# Recognizing a mixed surface on ThiS with an antibody Fv

This site on the thiamine biosynthesis protein ThiS, from a Candidatus Rokubacteria bacterium, posed several chemical problems at once. A binder had to accommodate charged arginines, nonpolar helical surface and a glycine-tipped C-terminal tail that offered as much backbone as side chain.

Target sequence: MRIKVNSREHEFPPGSSLARVVELVRETHKNDPVTRALIERTGFDHLTFIYNSRIVRPHEYESIELEDGDEIRWMRPYAGG

Starting antibody Fv: VH: QVQLKQSGPGLVQPSQSLSITCTVSGFSLTDYSVHWVRQSPGKGLEWLGVILYFGISLYNTPFTSRLSINKDNSKSQVFFKMNSLQSNDTAIYYCARASQPLDDGFDYWGQGTLVTVSA VL: DILLTQSPVILSVSPGERVSFSCRASQSVDDFLHWYQQRTNGSPRLLIKYADTLASGIPSRFSGSGSGTDFTLSINSVESEDIADYYCQQDFLSPPTFGAGTKLELK

Modelled complex:
């Protein structure tokens, strides 16, 4: 199953949830200084995930089953809203 | 209309502190983070830090010991303070707004504050 | 820190010509690459966000392309108001970093 994450294609097993993408992004950035500082000060990395142009919340990560051609974006908490 | 207005230019003696106030209009500081970027002949454009919309400040590693960014949401003001300035801190200092969550980049910038640190 | 290398340092063109600016990252930044214009005595102005998306109010003669490490800004027909310095910036990894810029001038 082919999924785009910030315009790069990734392959995930069929039936994968959005949580698998969240895990991948968090692993990629675990040593990022801003990410580490946020976790140390707040207990959370404050990353925002966008599933097919919709902002999703942490409680949805496991319940969203990915489909071929889905697009995911992630963002740091540089802007609100 | 979105604007960021900075306090005027400064002449700073070595080892002294720099203070710049960025006054914003057309948006709320509870909705947008404000970044600080400086521009110098030696290092070009250099990111200094950010105050996030929810009130936490983060700094570029070289500046963590001498940079402080604070804000007053009700006055629409962001306060930049940097200590222990030396001649290589001479630059134009900018405040800049981050885009909305679905749009990134620094979409609006202050007019810049020229800071000269005497030799 | 991620290094962004812009080339060339100076572009000299005639009005109406197509011009392209190069930005190369020292490692992949996915599409977290933005372009700014800075006119003499002006502040930076956001042109392109996420490699290829025009910022609000930017003329359609500007376009961007690329992902990963190689990025291009293009102006399909240069106008005199386009005389400025152009910078790329990444925010894939912190700290955000900028290229050293490319100066656009008229022949």
């Amino acid at each position: 199953m082919r999924i785009k994450v910030n315009s790069r294609e990734h392959e995930f097993p069929p039936g994968s949830s959005l949580a698998r993408v969240v895990e991948l992004v968090r692993e990629t950035h675990k040593n990022d200084p801003v990410t580490r500082a946020l976790i140390e000060r707040t207990g959370f990395d404050h990353l925002t995930f966008i599933y097919n142009s919709r902002i999703v919340r942490p409680h949805e990560y496991e319940s969203i089953e990915l489909e071929d051609g889905d697009e995911i974006r992630w963002m740091r908490p540089y802007a609100g809203g | 209309q979105v604007q960021l207005k900075q306090s005027g230019p400064g002449l700073v003696q070595p080892s002294q502190s720099l203070s710049i106030t960025c006054t914003v209009s057309g948006f709320s500081l509870t909705d947008y983070s404000v970044h600080w970027v400086r521009q110098s002949p030696g290092k070009g454009l250099e990111w200094l830090g950010v105050i996030l919309y929810f009130g936490i400040s983060l700094y570029n590693t070289p500046f963590t010991s001498r940079l402080s960014i604070n804000k007053d949401n009700s006055k629409s003001q962001v306060f930049f303070k940097m200590n222990s300035l030396q001649s290589n801190d001479t630059a134009i200092y900018y405040c800049a707004r981050a885009s909305q969550p679905l749009d990134d980049g620094f979409d609006y910038w202050g007019q810049g504050t020229l800071v000269t640190v005497s030799a | 820190d991620i290094l962004l290398t812009q080339s060339p340092v100076i572009l000299s063109v005639s009005p109406g010509e197509r011009v392209s600016f190069s930005c190369r990252a020292s490692q992949s930044v996915d599409d977290f690459l933005h372009w700014y214009q800075q006119r003499t005595n002006g502040s930076p102005r956001l042109l392109i966000k996420y490699a290829d998306t025009l910022a609000s109010g930017i003329p359609s003669r500007f376009s961007g392309s690329g992902s990963g490490t190689d990025f291009t800004l293009s102006i399909n027909s240069v106008e005199s108001e386009d005389i400025a310095d152009y910078y790329c910036q990444q925010d894939f990894l912190s700290p955000p970093t900028f290229g050293a810029g490319t100066k656009l001038e008229l022949k």

The structures and effects on binding described here were computed, so they are plausible estimates rather than measurements. Binder residues carry H: or L: for the heavy or light chain, target residues have no prefix, and numbering is sequential along each chain. Each candidate was made from the baseline, the best design up to that point, and compared with it.

## 1. L:D31T and L:F92Y

Together these mutations were predicted to weaken binding greatly. L:Asp31 had formed a salt bridge with Arg73 and a hydrogen bond with Ser7, while L:Phe92 lay against His29 and Trp74. Threonine removed a charge and tyrosine added a hydroxyl, but the candidate could not be placed reliably, and this comparison could not separate their effects.

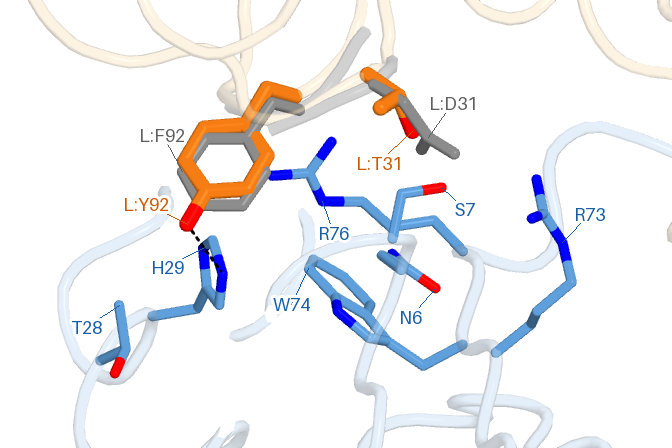
L:D31T and L:F92Y near Ser7, His29, Arg73 and Trp74, with old side chains gray, new ones orange and target residues blue. Throughout, dashed lines are the polar contacts of just the one model drawn; some don't hold up in repeat predictions, and the text doesn't count them.

## 2. L:S94N

Predicted affinity was lower with L:S94N. The serine had hydrogen-bonded to Asp32 and the backbone of Val34. Asparagine kept Asp32 as a partner and reached Tyr78, but gave up the bond to Val34. A compact hydroxyl probably fitted beside this backbone better than a longer amide.

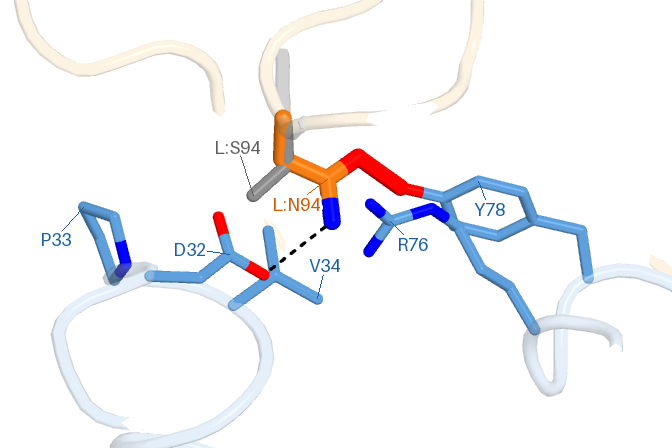
L:S94N beside Asp32, Val34 and Tyr78.

## 3. L:D31T

On its own, L:D31T was predicted to weaken binding sharply, and it yielded no dependable structure of the complex. Threonine can form hydrogen bonds but cannot balance the charge of Arg73, so loss of the salt bridge was a likely cause. This mutation sufficed to account for candidate 1, leaving the effect of L:F92Y unknown.

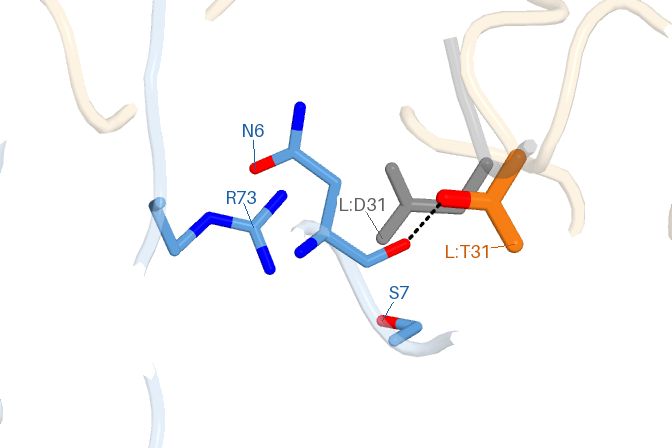
L:D31T with Asn6, Ser7 and Arg73.

## 4. L:V29I

L:V29I raised predicted affinity and entered the baseline. Neither valine nor isoleucine made sustained contact with ThiS, so the contacts did not explain the gain. The extra carbon may have helped seat CDR-L1, where neighbouring L:Asp30 and L:Asp31 paired with Arg8 and Arg73.

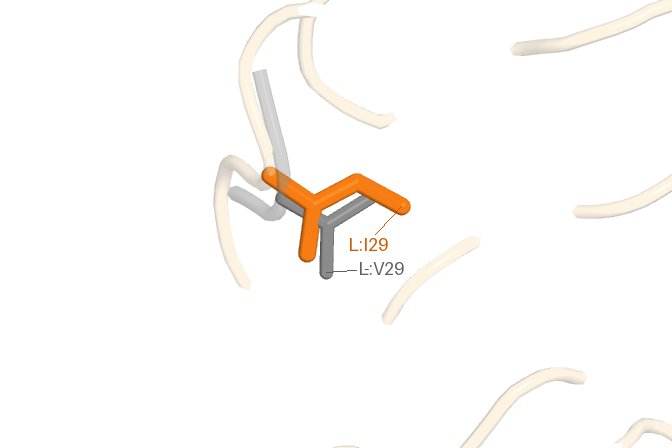
L:V29I, with no target residue near enough to be drawn.

## 5. H:A98F and H:L102F

This CDR-H3 pair was predicted to strengthen binding, and both mutations were carried forward. H:Phe98 met Tyr78 and Ala79, as alanine had, with a larger side chain. H:Phe102 kept leucine's contact with Ile55 and exchanged Ile50 for Thr48 and Gly81.

Backbone pairing with the target's tail also shifted: H:Asp31 switched from Gly80 to Gly81, and H:Ser33 now paired with Ala79. Fuller packing around the tail could explain the gain, although neither mutation could be credited individually.

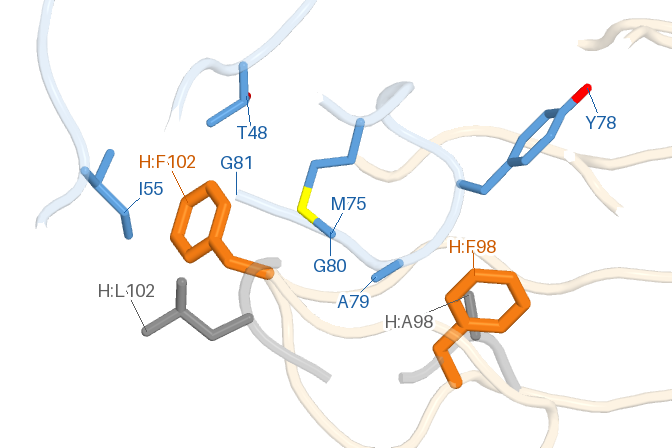
H:A98F and H:L102F among Thr48, Ile55, Tyr78, Ala79 and Gly81.

## 6. L:P96R

Predicted affinity fell steeply with L:P96R. The proline had rested against Tyr78, whereas the mutant had no trustworthy binding geometry. A long cationic side chain may have crowded the tyrosine, or removing proline may have loosened CDR-L3.

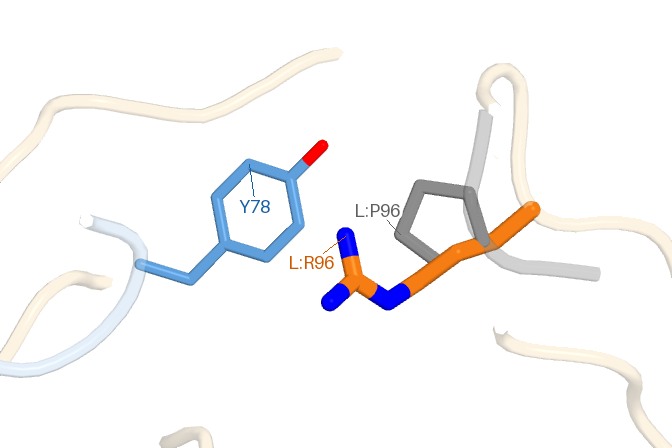
L:P96R next to Tyr78.

## 7. H:F102P

H:F102P left predicted affinity about the same, so phenylalanine stayed. Its ring had covered Thr48, Ile55 and Gly81, while proline only grazed Ile50 and Met75. Adjacent H:Pro101, however, gained contact with Thr48 and Met75, suggesting that the loop could compensate by redistributing its packing.

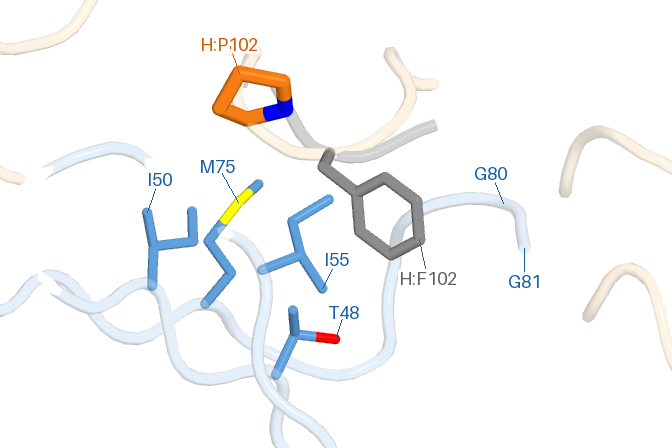
H:F102P near Thr48, Ile50, Ile55, Met75 and Gly81.

## 8. H:F54I and H:F102M

The combination was predicted to weaken binding. H:Phe54 had nestled against Leu38, His46 and Pro77, but isoleucine merely brushed His46. H:Met102 retained Ile55 and traded Thr48 and Gly81 for Ile50 and Ser53. Because position 102 had tolerated proline, lost packing at position 54 seemed the likelier cause, though it was not tested separately.

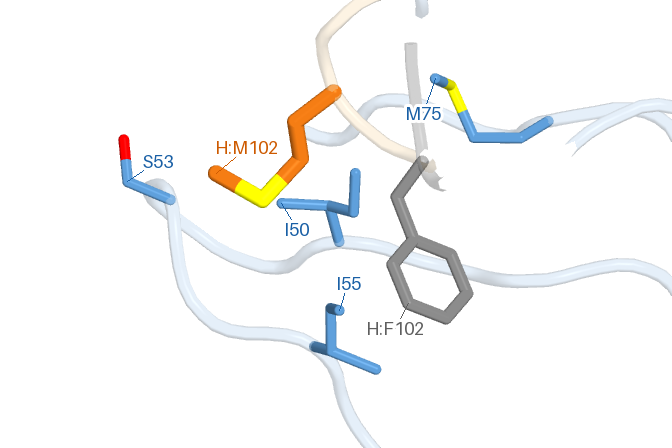
H:F102M near Ile50, Ser53 and Ile55, with the old binder superimposed on the new pose.

## 9. H:S33D and H:L52R

This candidate had much lower predicted affinity. H:Ser33 had hydrogen-bonded to the backbone of Pro77 and Ala79, and H:Leu52 had touched Pro77. The new contacts could not be assigned with confidence. Both mutations introduced charge beside an uncharged stretch of the tail, where shedding water would probably be costly, and either could have been responsible.

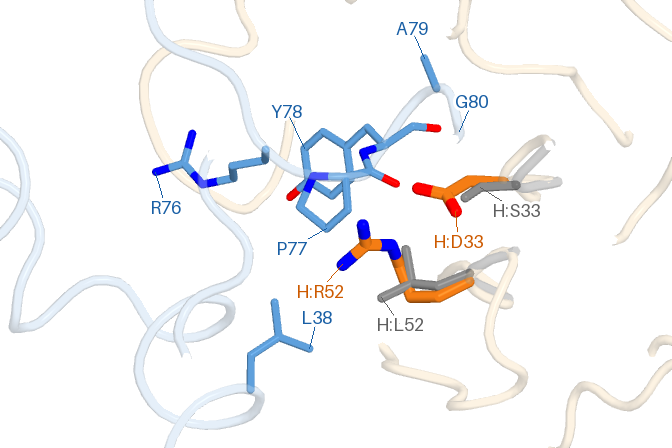
H:S33D and H:L52R near Leu38, Pro77 and Ala79, with the candidate superimposed on the baseline pose.

## 10. H:D103N

No appreciable change in binding was predicted for H:D103N, and it was not retained. Aspartate had only skimmed Met75 and Ala79. Asparagine, whose amide can donate hydrogen bonds, engaged the backbone of Arg76 and Ala79 and settled against Met75. Meanwhile H:Phe102 lost contact with Ile55, perhaps offsetting those additions.

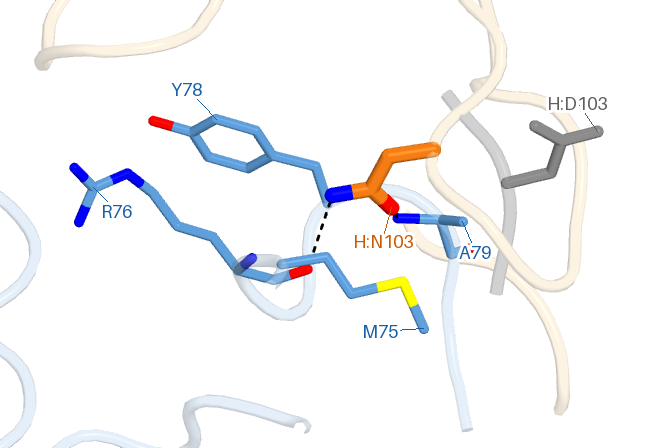
H:D103N beside Met75, Arg76 and Ala79.

## 11. H:S33R

A large drop in predicted affinity followed H:S33R. Arginine contacted Tyr78 and bonded to the Gly80 backbone, replacing serine's bonds to Pro77 and Ala79. Nearby, H:Asp31 lost its bond to Gly81 and H:Tyr53 its contact with Gly80. The bulky residue apparently disturbed the tail's fit, and new light-chain contacts with Thr28 and His29 did not make up for it.

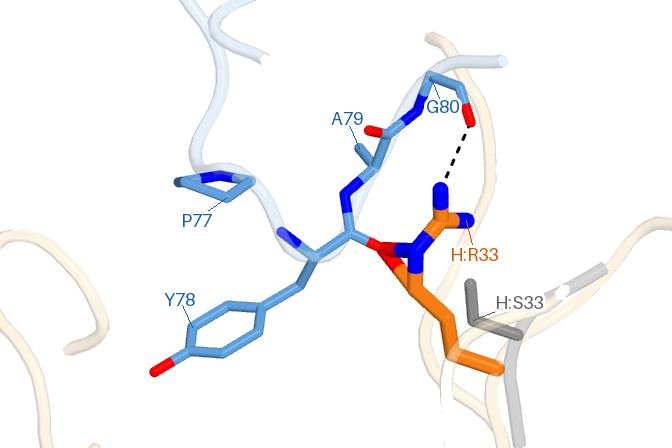
H:S33R along the tail from Pro77 to Gly80.

## 12. H:F98E

Predicted affinity was essentially unchanged by H:F98E, and the baseline stood. Glutamate kept contact with Tyr78 but not Ala79. Hydrogen bonding to the tail rearranged, while H:Val50 gained contact with Tyr78 and H:Leu52 with Leu38. An aromatic ring thus appeared dispensable here, possibly because glutamate's methylenes and the surrounding residues supplied enough packing.

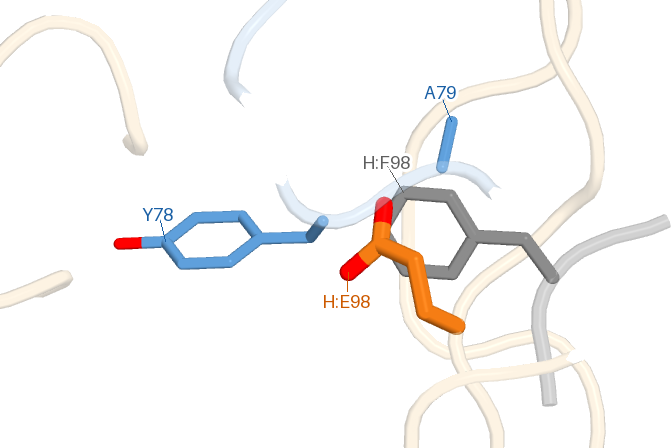
H:F98E with Tyr78 and Ala79.

## 13. H:L58V

H:L58V was predicted to weaken binding. Leucine had spanned Val34 and Leu38 on a target helix, whereas valine touched Val34 and Ala37. The shorter side chain was still nonpolar but seemingly lacked the reach to cover Leu38.

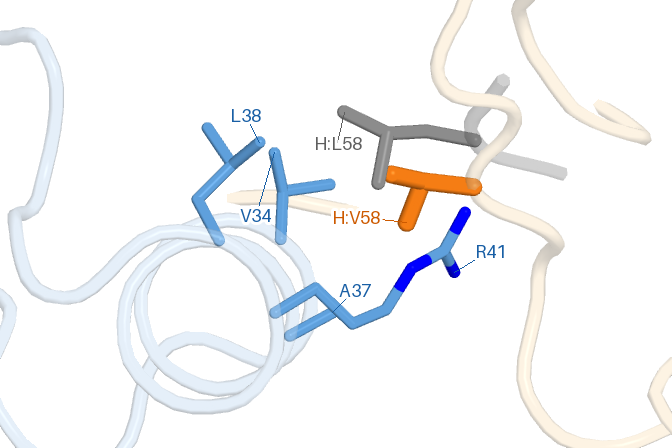
H:L58V facing Val34, Ala37 and Leu38.

## 14. H:S33L and H:F54L

With these mutations, predicted affinity was far lower, and the arrangement of the complex was uncertain. They removed the serine hydroxyl that bonded to the Pro77 backbone and the ring that lay against Leu38, His46 and Pro77. The result agreed with the apparent sensitivity of both positions, without showing which mattered more.

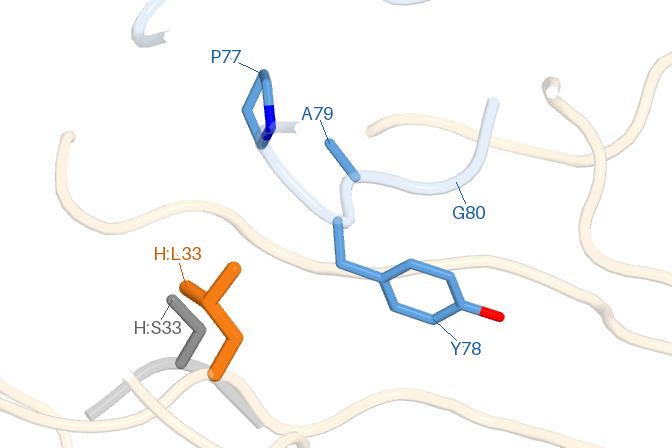
H:S33L near Pro77, Tyr78, Ala79 and Gly80.

## 15. H:L58F

H:L58F lowered predicted affinity. Phenylalanine kept Val34 and Leu38 and added Ala37, so local contacts gave no clear explanation. Hydrogen bonds to Pro77, Ala79 and Gly81 were lost, but that had also happened in candidate 12 without penalty. Taken with valine, the result suggested a preference for leucine's particular shape.

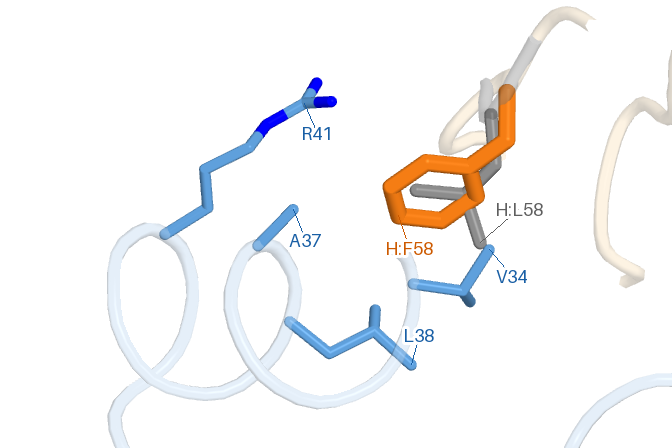
H:L58F alongside Val34, Ala37 and Leu38.

## 16. L:L93Y

L:L93Y was predicted to strengthen binding and was adopted. Leucine had made only glancing contact with His29, Asp32 and Arg76, whereas tyrosine settled against His29. Its flat ring plausibly offered the imidazole a better partner than a branched aliphatic group.

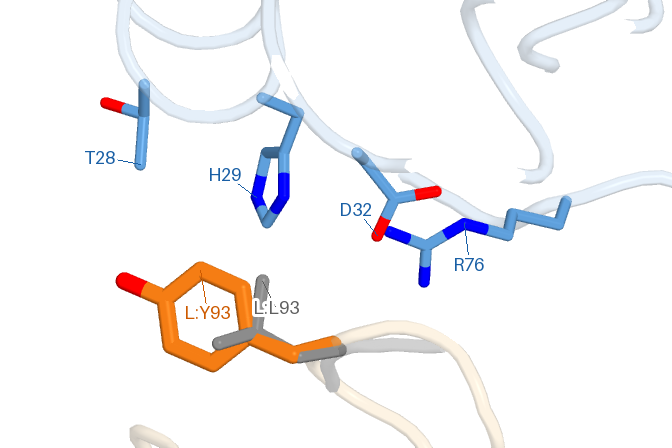
L:L93Y near Thr28, His29, Asp32 and Arg76.

## What the predictions favored

The best design combined L:V29I, H:A98F, H:L102F and L:L93Y. Its interface was modelled with confidence, and its predicted affinity was far higher than that of the starting Fv.

Final sequence: VH: QVQLKQSGPGLVQPSQSLSITCTVSGFSLTDYSVHWVRQSPGKGLEWLGVILYFGISLYNTPFTSRLSINKDNSKSQVFFKMNSLQSNDTAIYYCARFSQPFDDGFDYWGQGTLVTVSA VL: DILLTQSPVILSVSPGERVSFSCRASQSIDDFLHWYQQRTNGSPRLLIKYADTLASGIPSRFSGSGSGTDFTLSINSVESEDIADYYCQQDFYSPPTFGAGTKLELK

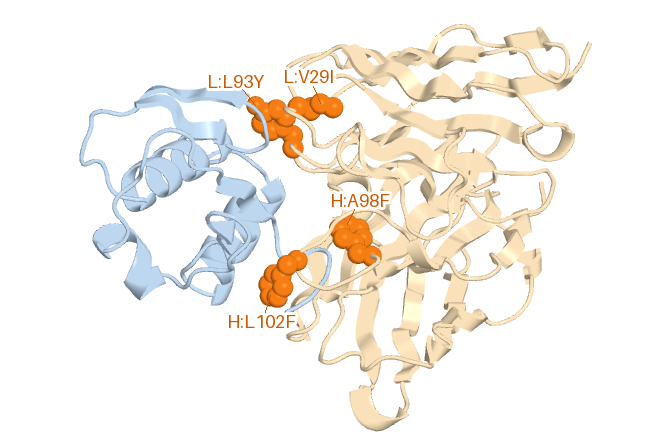
The final complex, with ThiS pale blue, the binder pale orange and side chains that differ from the start as orange spheres.

On the light chain, the predictions favored a carboxylate at L:Asp31 opposite Arg73, a small hydroxyl at L:Ser94 beside Asp32 and Val34, and an aromatic ring at L:Tyr93 against His29. They also favored compact L:Pro96 beside Tyr78, and L:Ile29 outside the direct interface.

On the heavy chain, they favored small, polar H:Ser33 along the tail's backbone and medium-sized, nonpolar H:Leu58 against the helix. Support for H:Leu52 and H:Phe54 around Pro77 came only from paired mutations. CDR-H3 was more permissive: phenylalanines at positions 98 and 102 helped together, yet each tolerated a very different replacement.

The changes to avoid, by these predictions, were removing the acid facing Arg73, placing arginine at H:Ser33 or L:Pro96, lengthening L:Ser94 and resizing H:Leu58. Extra contacts alone did not ensure higher predicted affinity, which seemed to depend more on matching shape and charge at each position.